# Designing a minibinder against ribosome-binding factor A

The target is ribosome-binding factor A from Chloroflexota, possibly one domain of it.

Target sequence: MRRMESINGVLQKEVSDVLLFDLNDPRLAKLITVTRVQTSNDLKYAKIYVSILDDSSAKDTVEEIMAVLNGASGFISKKIKGKIKFKTVPHLAFSLDNSINDGMKILDILEQVSYPISGEK

Starting binder sequence: MEEEEKEIYEEILELLMELLEPLKDMKQNVKYEMERLKEKLKKAGGGDENGKRYPRKLEMAKEHYGQAKRQIKRVEKKIKKVEKELS

In silico complex, binder last:
Amino acid sequence: MRRMESINGVLQKEVSDVLLFDLNDPRLAKLITVTRVQTSNDLKYAKIYVSILDDSSAKDTVEEIMAVLNGASGFISKKIKGKIKFKTVPHLAFSLDNSINDGMKILDILEQVSYPISGEK
Amino acid sequence: MEEEEKEIYEEILELLMELLEPLKDMKQNVKYEMERLKEKLKKAGGGDENGKRYPRKLEMAKEHYGQAKRQIKRVEKKIKKVEKELS
């Protein structure tokens, strides 16, 4: 039985719905996408990774969004408590997911470098 | 191809393959958000307190979905080029 994968998937969907529909803070007006959930083996804690796909976002704006999300973790937990089948809701902590941004920066470098041995002629 | 050069291409390929998975996951996650927003807009029927937020969020989600698709295409194109060098 893949309990950890099941709870991660359920948390991802339920947290996503709360972020879309139940948080009216104007600092959260941008689209915030849950990319990954990592729940501890004892089911007490879950790290929620989020991405803010917006090239125009200021650095300060991202830090402010993350602070608002982590400040709202208790509210978010309450919102999903009655919607999931699990007996307890893990404590939620939000982290920014840099994997895509970091990987795309590497791709940008690779595309800018001319390959002297490239087979494309 | 020399062994050192082949190892460099294999490492690049591994990095590109590792990038592709979170991009595909992002595309699916944004698609889920789009569908949820479409459902809420249909039910709202012009709901006052949420009527302006959901269309704007849906527009953002469509834009992000397109961006994820373009990024996947860029990565896949580069993977093909690297695989050709290794073949």

All structures and binding changes here are computational predictions, not measurements.

## The target's C-terminal helix

Problem: Trial 1 makes Lys78Tyr in the binder. Is it predicted to be affinity-enhancing, affinity-reducing or affinity-neutral?

Solution: Affinity-neutral in the prediction, so the starting design remains the incumbent, the best so far. Lysine hydrogen-bonds to target Tyr115. Tyrosine gives up that bond, stays against target Leu107 and reaches Leu110 and Glu111, an apparently even trade.

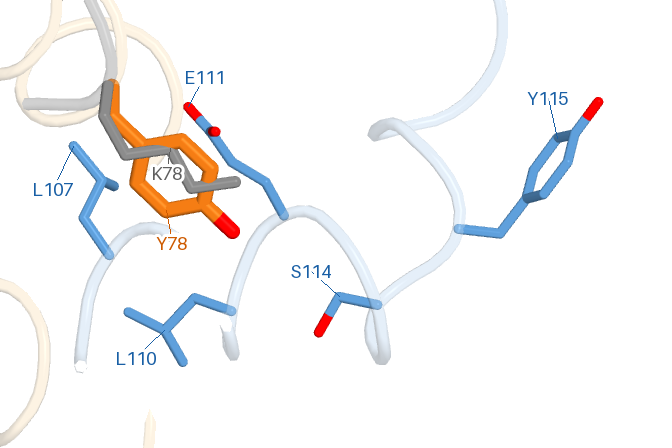
Lys78Tyr near target Leu107, Leu110, Glu111 and Tyr115, with the old side chain gray, the new one orange and target residues blue. In every panel, a dashed line is a polar contact in that particular model; the text goes by what most predictions agree on, which may be fewer bonds.

Problem: True or false: with Leu23Lys, Lys40Leu, Arg74Lys and Lys78Glu, trial 2 is predicted to bind less well than the incumbent.

Solution: True, predicted binding falls. Binder positions 22 and 23 stop packing against target Ile100, although Lys23 bonds to its backbone. Lys74 lacks arginine's salt bridge to target Glu111, and Glu78 brings a like charge near that residue. Leu40 still meets target Phe21. Lost packing and poorer charge pairing could both contribute.

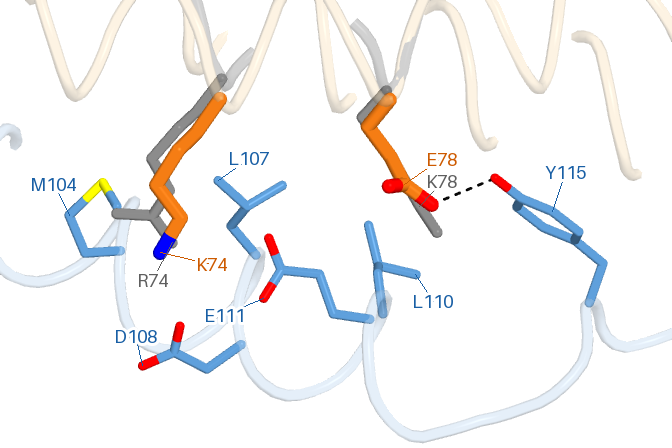
Arg74Lys and Lys78Glu beside target Leu107, Asp108, Glu111 and Tyr115.

Problem: In brief, what is the expected effect of Val75Tyr on binding in trial 3?

Solution: Essentially none is expected, and valine stays. It only grazes target Met104 and Leu107, whereas tyrosine rests on Leu107 and hydrogen-bonds to the target backbone at Gly103 and Met104. Other contacts form too, but binder Ile12, Pro22 and Leu23 lose their packing, which may cancel the gains.

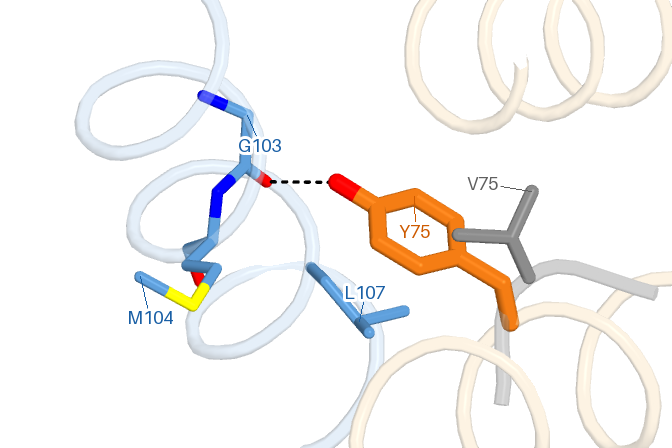
Val75Tyr with target Gly103, Met104 and Leu107.

## The target's N-terminal helix and adjoining loop

Problem: Weaker or stronger in trial 4: the binder with Asn29Tyr, Lys40Leu, Lys57Tyr and Lys84Asp?

Solution: Predicted to be far weaker, and the set is discarded. No reliable bound arrangement emerges, so the new contacts are unknown. In the incumbent, Asn29 hydrogen-bonds to target Gln12 and the Val34 backbone, and Lys57 to the backbone of target Leu19 and Leu20. Bulky rings may fit poorly there, but no substitution is tested alone.

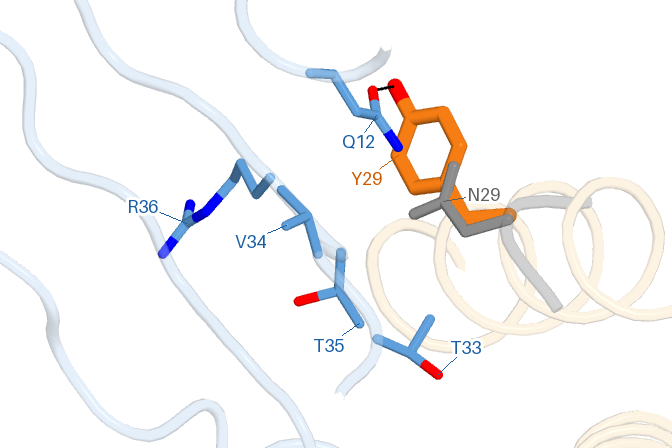
Asn29Tyr near target Gln12, Thr33 and Val34.

Problem: Is the Leu37Val variant of trial 5 predicted to be the better binder?

Solution: No, it is predicted worse, so leucine stays. Both side chains touch target Leu20 and Phe21, but binder Tyr32 loses its hydrogen bond to target Asp17, and binder Lys57 its bond to target Leu19. The shorter valine may shift how the helix sits.

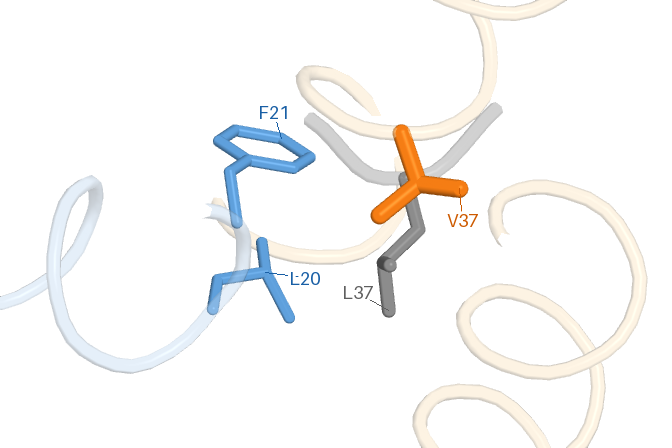
Leu37Val beside target Leu20 and Phe21.

Problem: Any binding benefit from Lys57Leu in trial 6?

Solution: Yes, a predicted benefit, and this becomes the incumbent. Lysine bonds to the backbone of target Leu19 and Leu20, whereas leucine settles against target Leu31. Binder Arg53 takes over the backbone bonds, so the design probably gains nonpolar contact while keeping those polar groups satisfied.

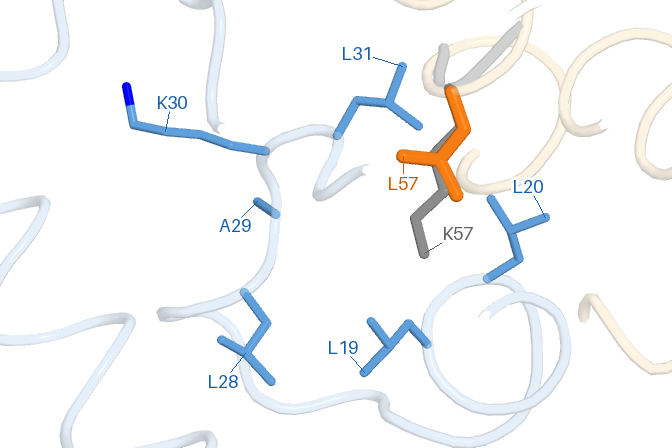
Lys57Leu with target Leu19, Leu20 and Leu31.

Problem: How should Tyr32Phe in trial 7 be categorised: affinity-enhancing, affinity-reducing or affinity-neutral?

Solution: Affinity-reducing, as modelled, so tyrosine is kept. It lies against target Lys13 and hydrogen-bonds to Asp17. Phenylalanine, lacking the hydroxyl, holds no lasting contact, and binder Leu57 also leaves target Leu31. The hydroxyl seems to secure the ring on this charged surface.

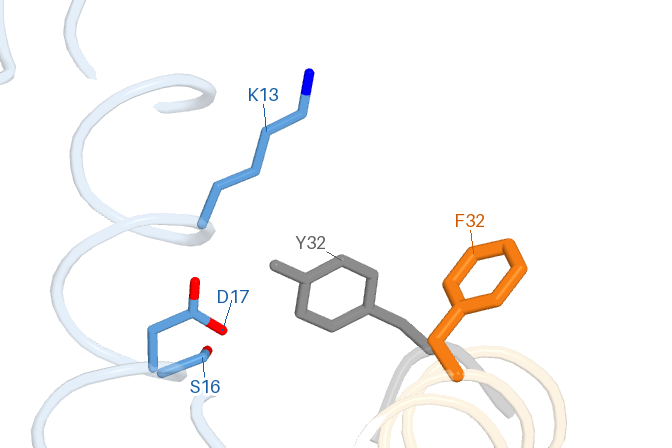
Tyr32Phe near target Lys13, Ser16 and Asp17.

## The target's strands and flanking helices

Problem: True or false: with Leu19Phe, trial 8 is predicted to bind less well than the incumbent.

Solution: False; predicted binding is about equal, and leucine stays. Either side chain covers target Gly103. The larger ring finds no new partner, while binder Pro22 and Lys78 lose some packing.

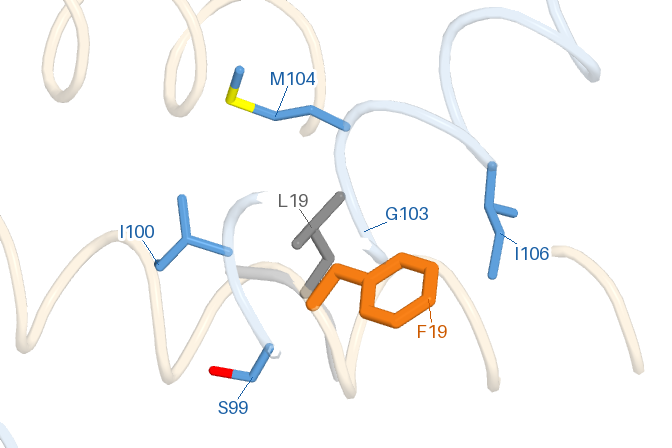
Leu19Phe near target Ile100, Gly103 and Ile106.

Problem: What effect on binding is expected from Met26Lys, Met60Gln and Lys78Glu in trial 9?

Solution: No real effect is expected, and none is carried forward. Lys26 keeps methionine's contact with target Ile100 but drops Thr33, Thr35 and Leu53. Gln60 adds contact with target Leu53 and a bond to the Leu31 backbone. Glu78 preserves the bond to target Tyr115 but sits near the like-charged Glu111. Gains and losses may balance.

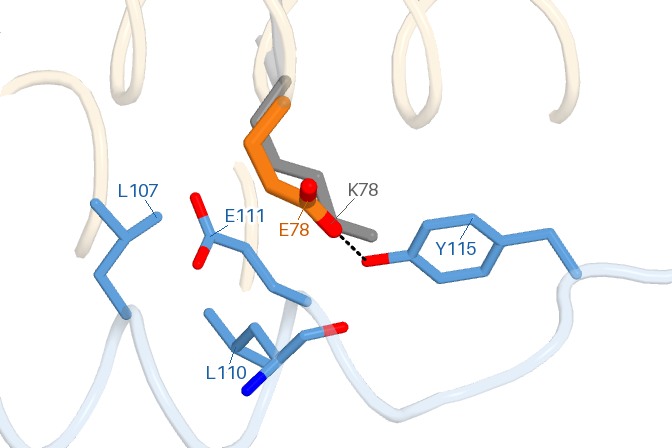
Lys78Glu with target Leu107, Leu110, Glu111 and Tyr115.

Problem: Do Leu19Lys, Tyr32Asn, Glu33Ser and Ala61Phe make the binder weaker or stronger in trial 10?

Solution: Much weaker by prediction, so the incumbent stands. The variant cannot be placed on the target with confidence. It removes Tyr32, which bonds to target Asp17, and shortens Glu33, which bonds to target Thr33. It also introduces charge where the incumbent covers target Gly103, and bulk near target Leu31. Any of these could contribute.

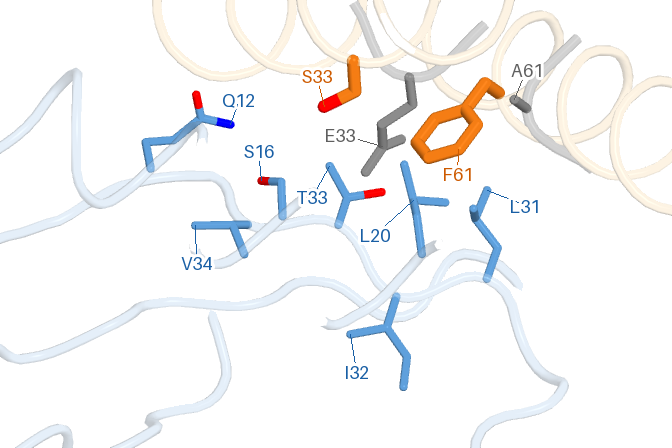
Glu33Ser and Ala61Phe near target Leu20, Leu31 and Thr33.

Problem: Is trial 11, with Pro22Ser, Arg36Phe, Tyr54Trp and Gln67Val, predicted to give the better binder?

Solution: No, a worse one is predicted, and it is set aside. Phe36 touches target Leu20 and Phe21 but cannot replace arginine's salt bridge to Asp17, which also loses its bond from binder Tyr32. Ser22 and Trp54 retain their predecessors' partners, and Val67 makes no lasting contact. The unpartnered aspartate is a plausible cause, echoing trials 5 and 7.

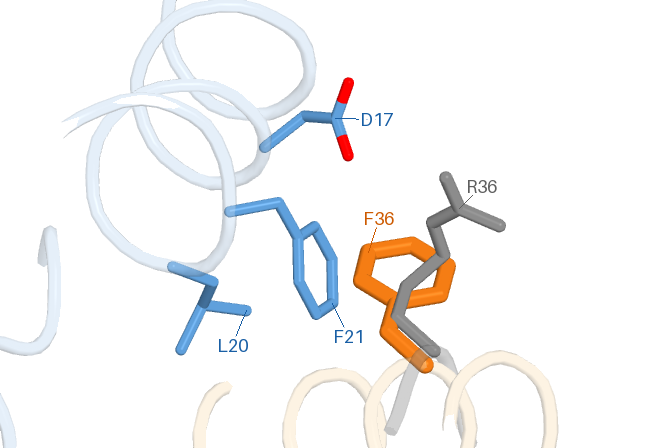
Arg36Phe beside target Asp17, Leu20 and Phe21.

Problem: Any binding benefit from Leu15Phe, Glu33Gln and Lys84Ala in trial 12?

Solution: Yes, a benefit is predicted, and all three enter the incumbent. Where leucine had no stable partner, Phe15 spans target Gly103, Ile106 and Leu110. Gln33 keeps the bond to target Thr33 and adds one to the Ile32 backbone, perhaps because an amide can donate hydrogen bonds and a carboxylate cannot. Position 84 stays out of contact, and binder Lys78 loses its bond to target Tyr115. Ring and amide are both plausible contributors.

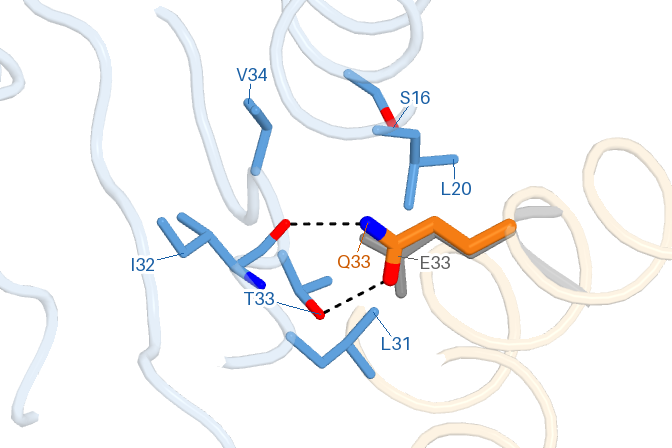
Glu33Gln with target Leu20, Ile32 and Thr33.

## From the target's tail to its central surface

Problem: Categorise Pro22Met, Leu23Ile, Lys78Glu and Ser87Ala together in trial 13: affinity-enhancing, affinity-reducing or affinity-neutral?

Solution: Affinity-enhancing, as computed, and all four are carried forward. Met22 adds target Ser99 to proline's contact with Ile100, which binder Ile23 also still touches. Unlike the incumbent's lysine, Glu78 reaches target Leu107 and Leu110 and bonds to Tyr115, around which binder Tyr9, Lys81 and Glu85 now gather. Position 87 remains unengaged. Lys78Glu also appears in trials 2 and 9 without a gain, so it cannot be credited alone.

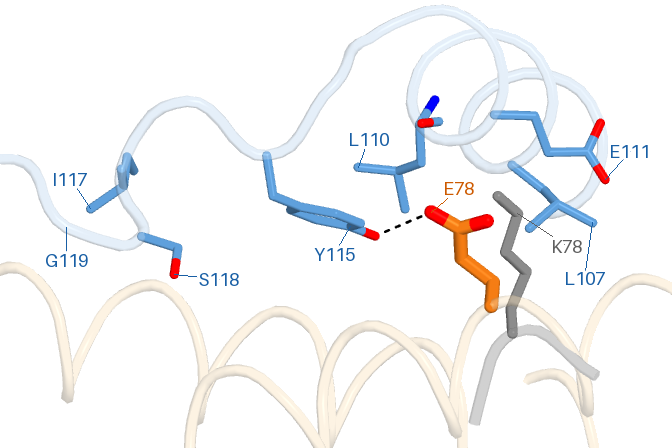
Lys78Glu near target Leu107, Leu110, Glu111 and Tyr115.

Problem: True or false: with Leu19Met, Gln33Trp, His64Thr and Glu78Asp, trial 14 is expected to bind less well than the incumbent.

Solution: True, and the predicted loss is large, so none is kept. No trustworthy complex is obtained. Tryptophan may be too bulky where Gln33 bonds to target Ile32 and Thr33, while the shorter Thr64 and Asp78 might miss the bonds to target Leu53 and Tyr115. These remain conjectures.

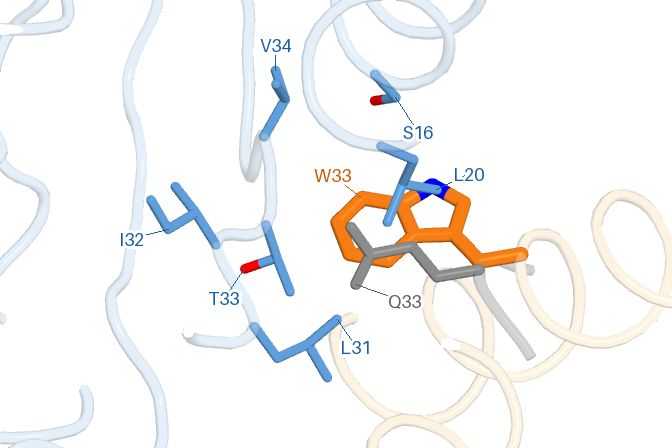
Gln33Trp near target Leu20, Ile32 and Thr33.

Problem: In short, what is Met26Lys expected to do to binding in trial 15?

Solution: It is expected to change little, and methionine stays. Lysine leaves target Thr33 and Thr35, keeps Ile100 and picks up Leu53. Its long carbon chain apparently stands in for methionine, consistent with trial 9.

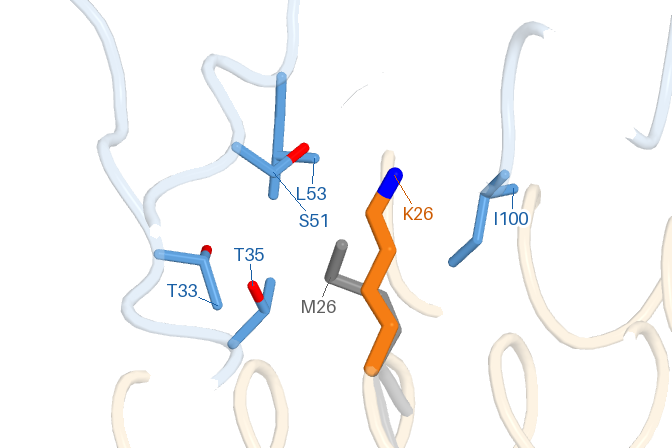
Met26Lys with target Thr33, Thr35, Leu53 and Ile100.

Problem: Weaker or stronger in trial 16: the binder with Glu2Pro, Glu5Pro, Leu16Phe and Leu19Val?

Solution: Weaker in the prediction, and the incumbent holds. Phe16 engages target Ile106, Leu107 and Leu110, a surface leucine only brushes, but binder Ile12, Phe15 and Glu78 all lose target Leu110. Val19 scarcely reaches target Gly103. Pro2 stays clear, while Pro5 touches target Ile117 but may strain its own helix. Crowding by the new ring is another possible cost.

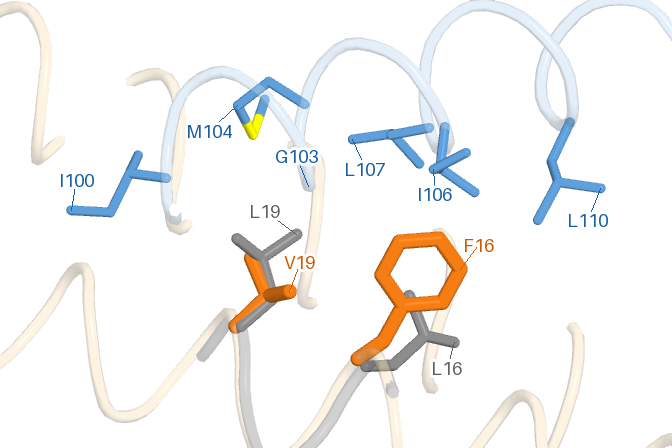
Leu16Phe and Leu19Val beside target Gly103, Ile106, Leu107 and Leu110.

Problem: Is the variant in trial 17, with Met26Val, Val30Pro and Arg53Leu, predicted to bind better?

Solution: No, it is predicted far worse and is dropped. Arg53 hydrogen-bonds to the target backbone at Leu19, Leu20, Leu23 and Leu28, which leucine's side chain cannot do. Val26 loses target Thr33. Pro30, like valine, hardly meets the target, but proline tends to disrupt a helix. Lost bonds and helix strain are likely, though inseparable, causes.

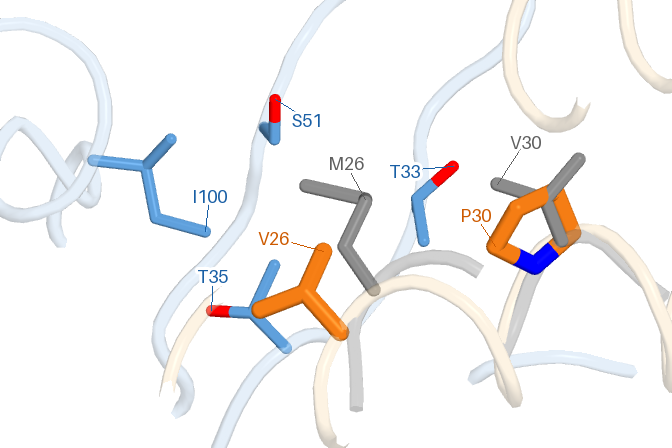
Met26Val and Val30Pro near target Thr33, Thr35 and Ile100.

Problem: Any binding benefit from Tyr9His, Phe15Gln, Lys40Ile and His64Thr in trial 18?

Solution: None; the set is a predicted liability and is not kept. Polar Gln15 abandons target Gly103, Ile106 and Leu110. Thr64 still touches target Leu53 but loses the bond to its backbone and the contact with target Leu31. His9 and Ile40 keep the old partners, so positions 15 and 64 are the likelier causes.

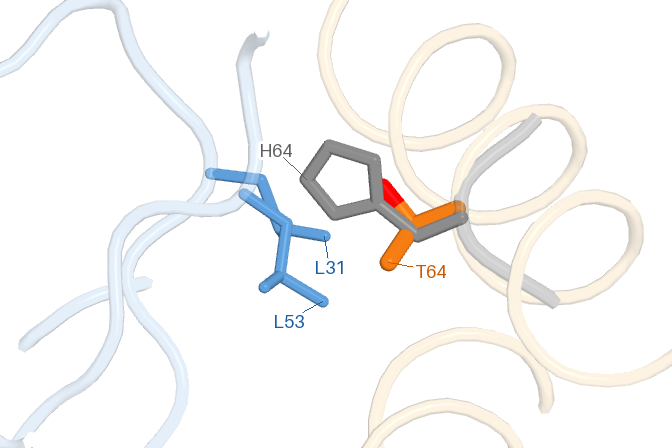
His64Thr beside target Leu31 and Leu53.

## The whole interface

The best design comes from trial 13 and is predicted to bind far better than the start, with a confidently modelled interface. It carries Leu15Phe, Pro22Met, Leu23Ile, Glu33Gln, Lys57Leu, Lys78Glu, Lys84Ala and Ser87Ala.

Final binder sequence: MEEEEKEIYEEILEFLMELLEMIKDMKQNVKYQMERLKEKLKKAGGGDENGKRYPRLLEMAKEHYGQAKRQIKRVEKEIKKVEAELA

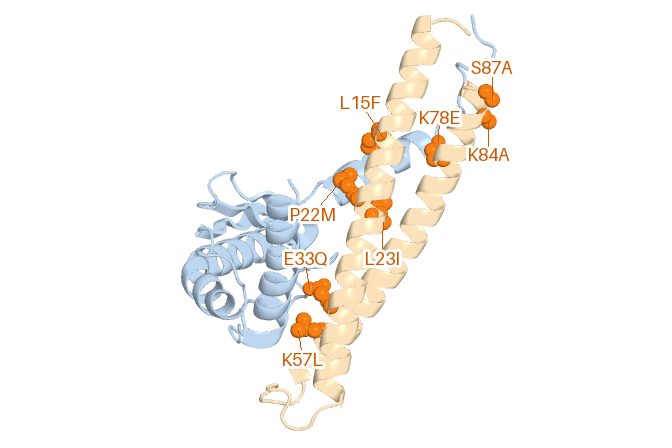
The final complex, with the target pale blue, the binder pale orange and side chains that differ from the start as orange spheres.

Around the target's N-terminal helix and loop, single substitutions show that the predictions favor binder Tyr32 for bonding to target Asp17, Leu37 against target Leu20, and Leu57 against target Leu31. Combined substitutions suggest keeping binder Arg36 for its salt bridge, and Asn29, Gln33, Arg53 and His64 for bonds to the target backbone.

Along the target's C-terminal helix, the predictions favor nonpolar cover: binder Phe15 and Leu19 over target Gly103, and Met22 and Ile23 on target Ile100. Binder Arg74 pairs with target Asp108 and Glu111, and binder Glu78 bonds to target Tyr115. This evidence comes mostly from grouped substitutions. Binder positions 19, 26, 75 and 78 each tolerate an alternative.

The predictions argue against stripping target Asp17 of its partners or removing backbone hydrogen bonds without replacement. More tentatively, they disfavor new prolines within helices and bulky rings at binder positions 29 and 33.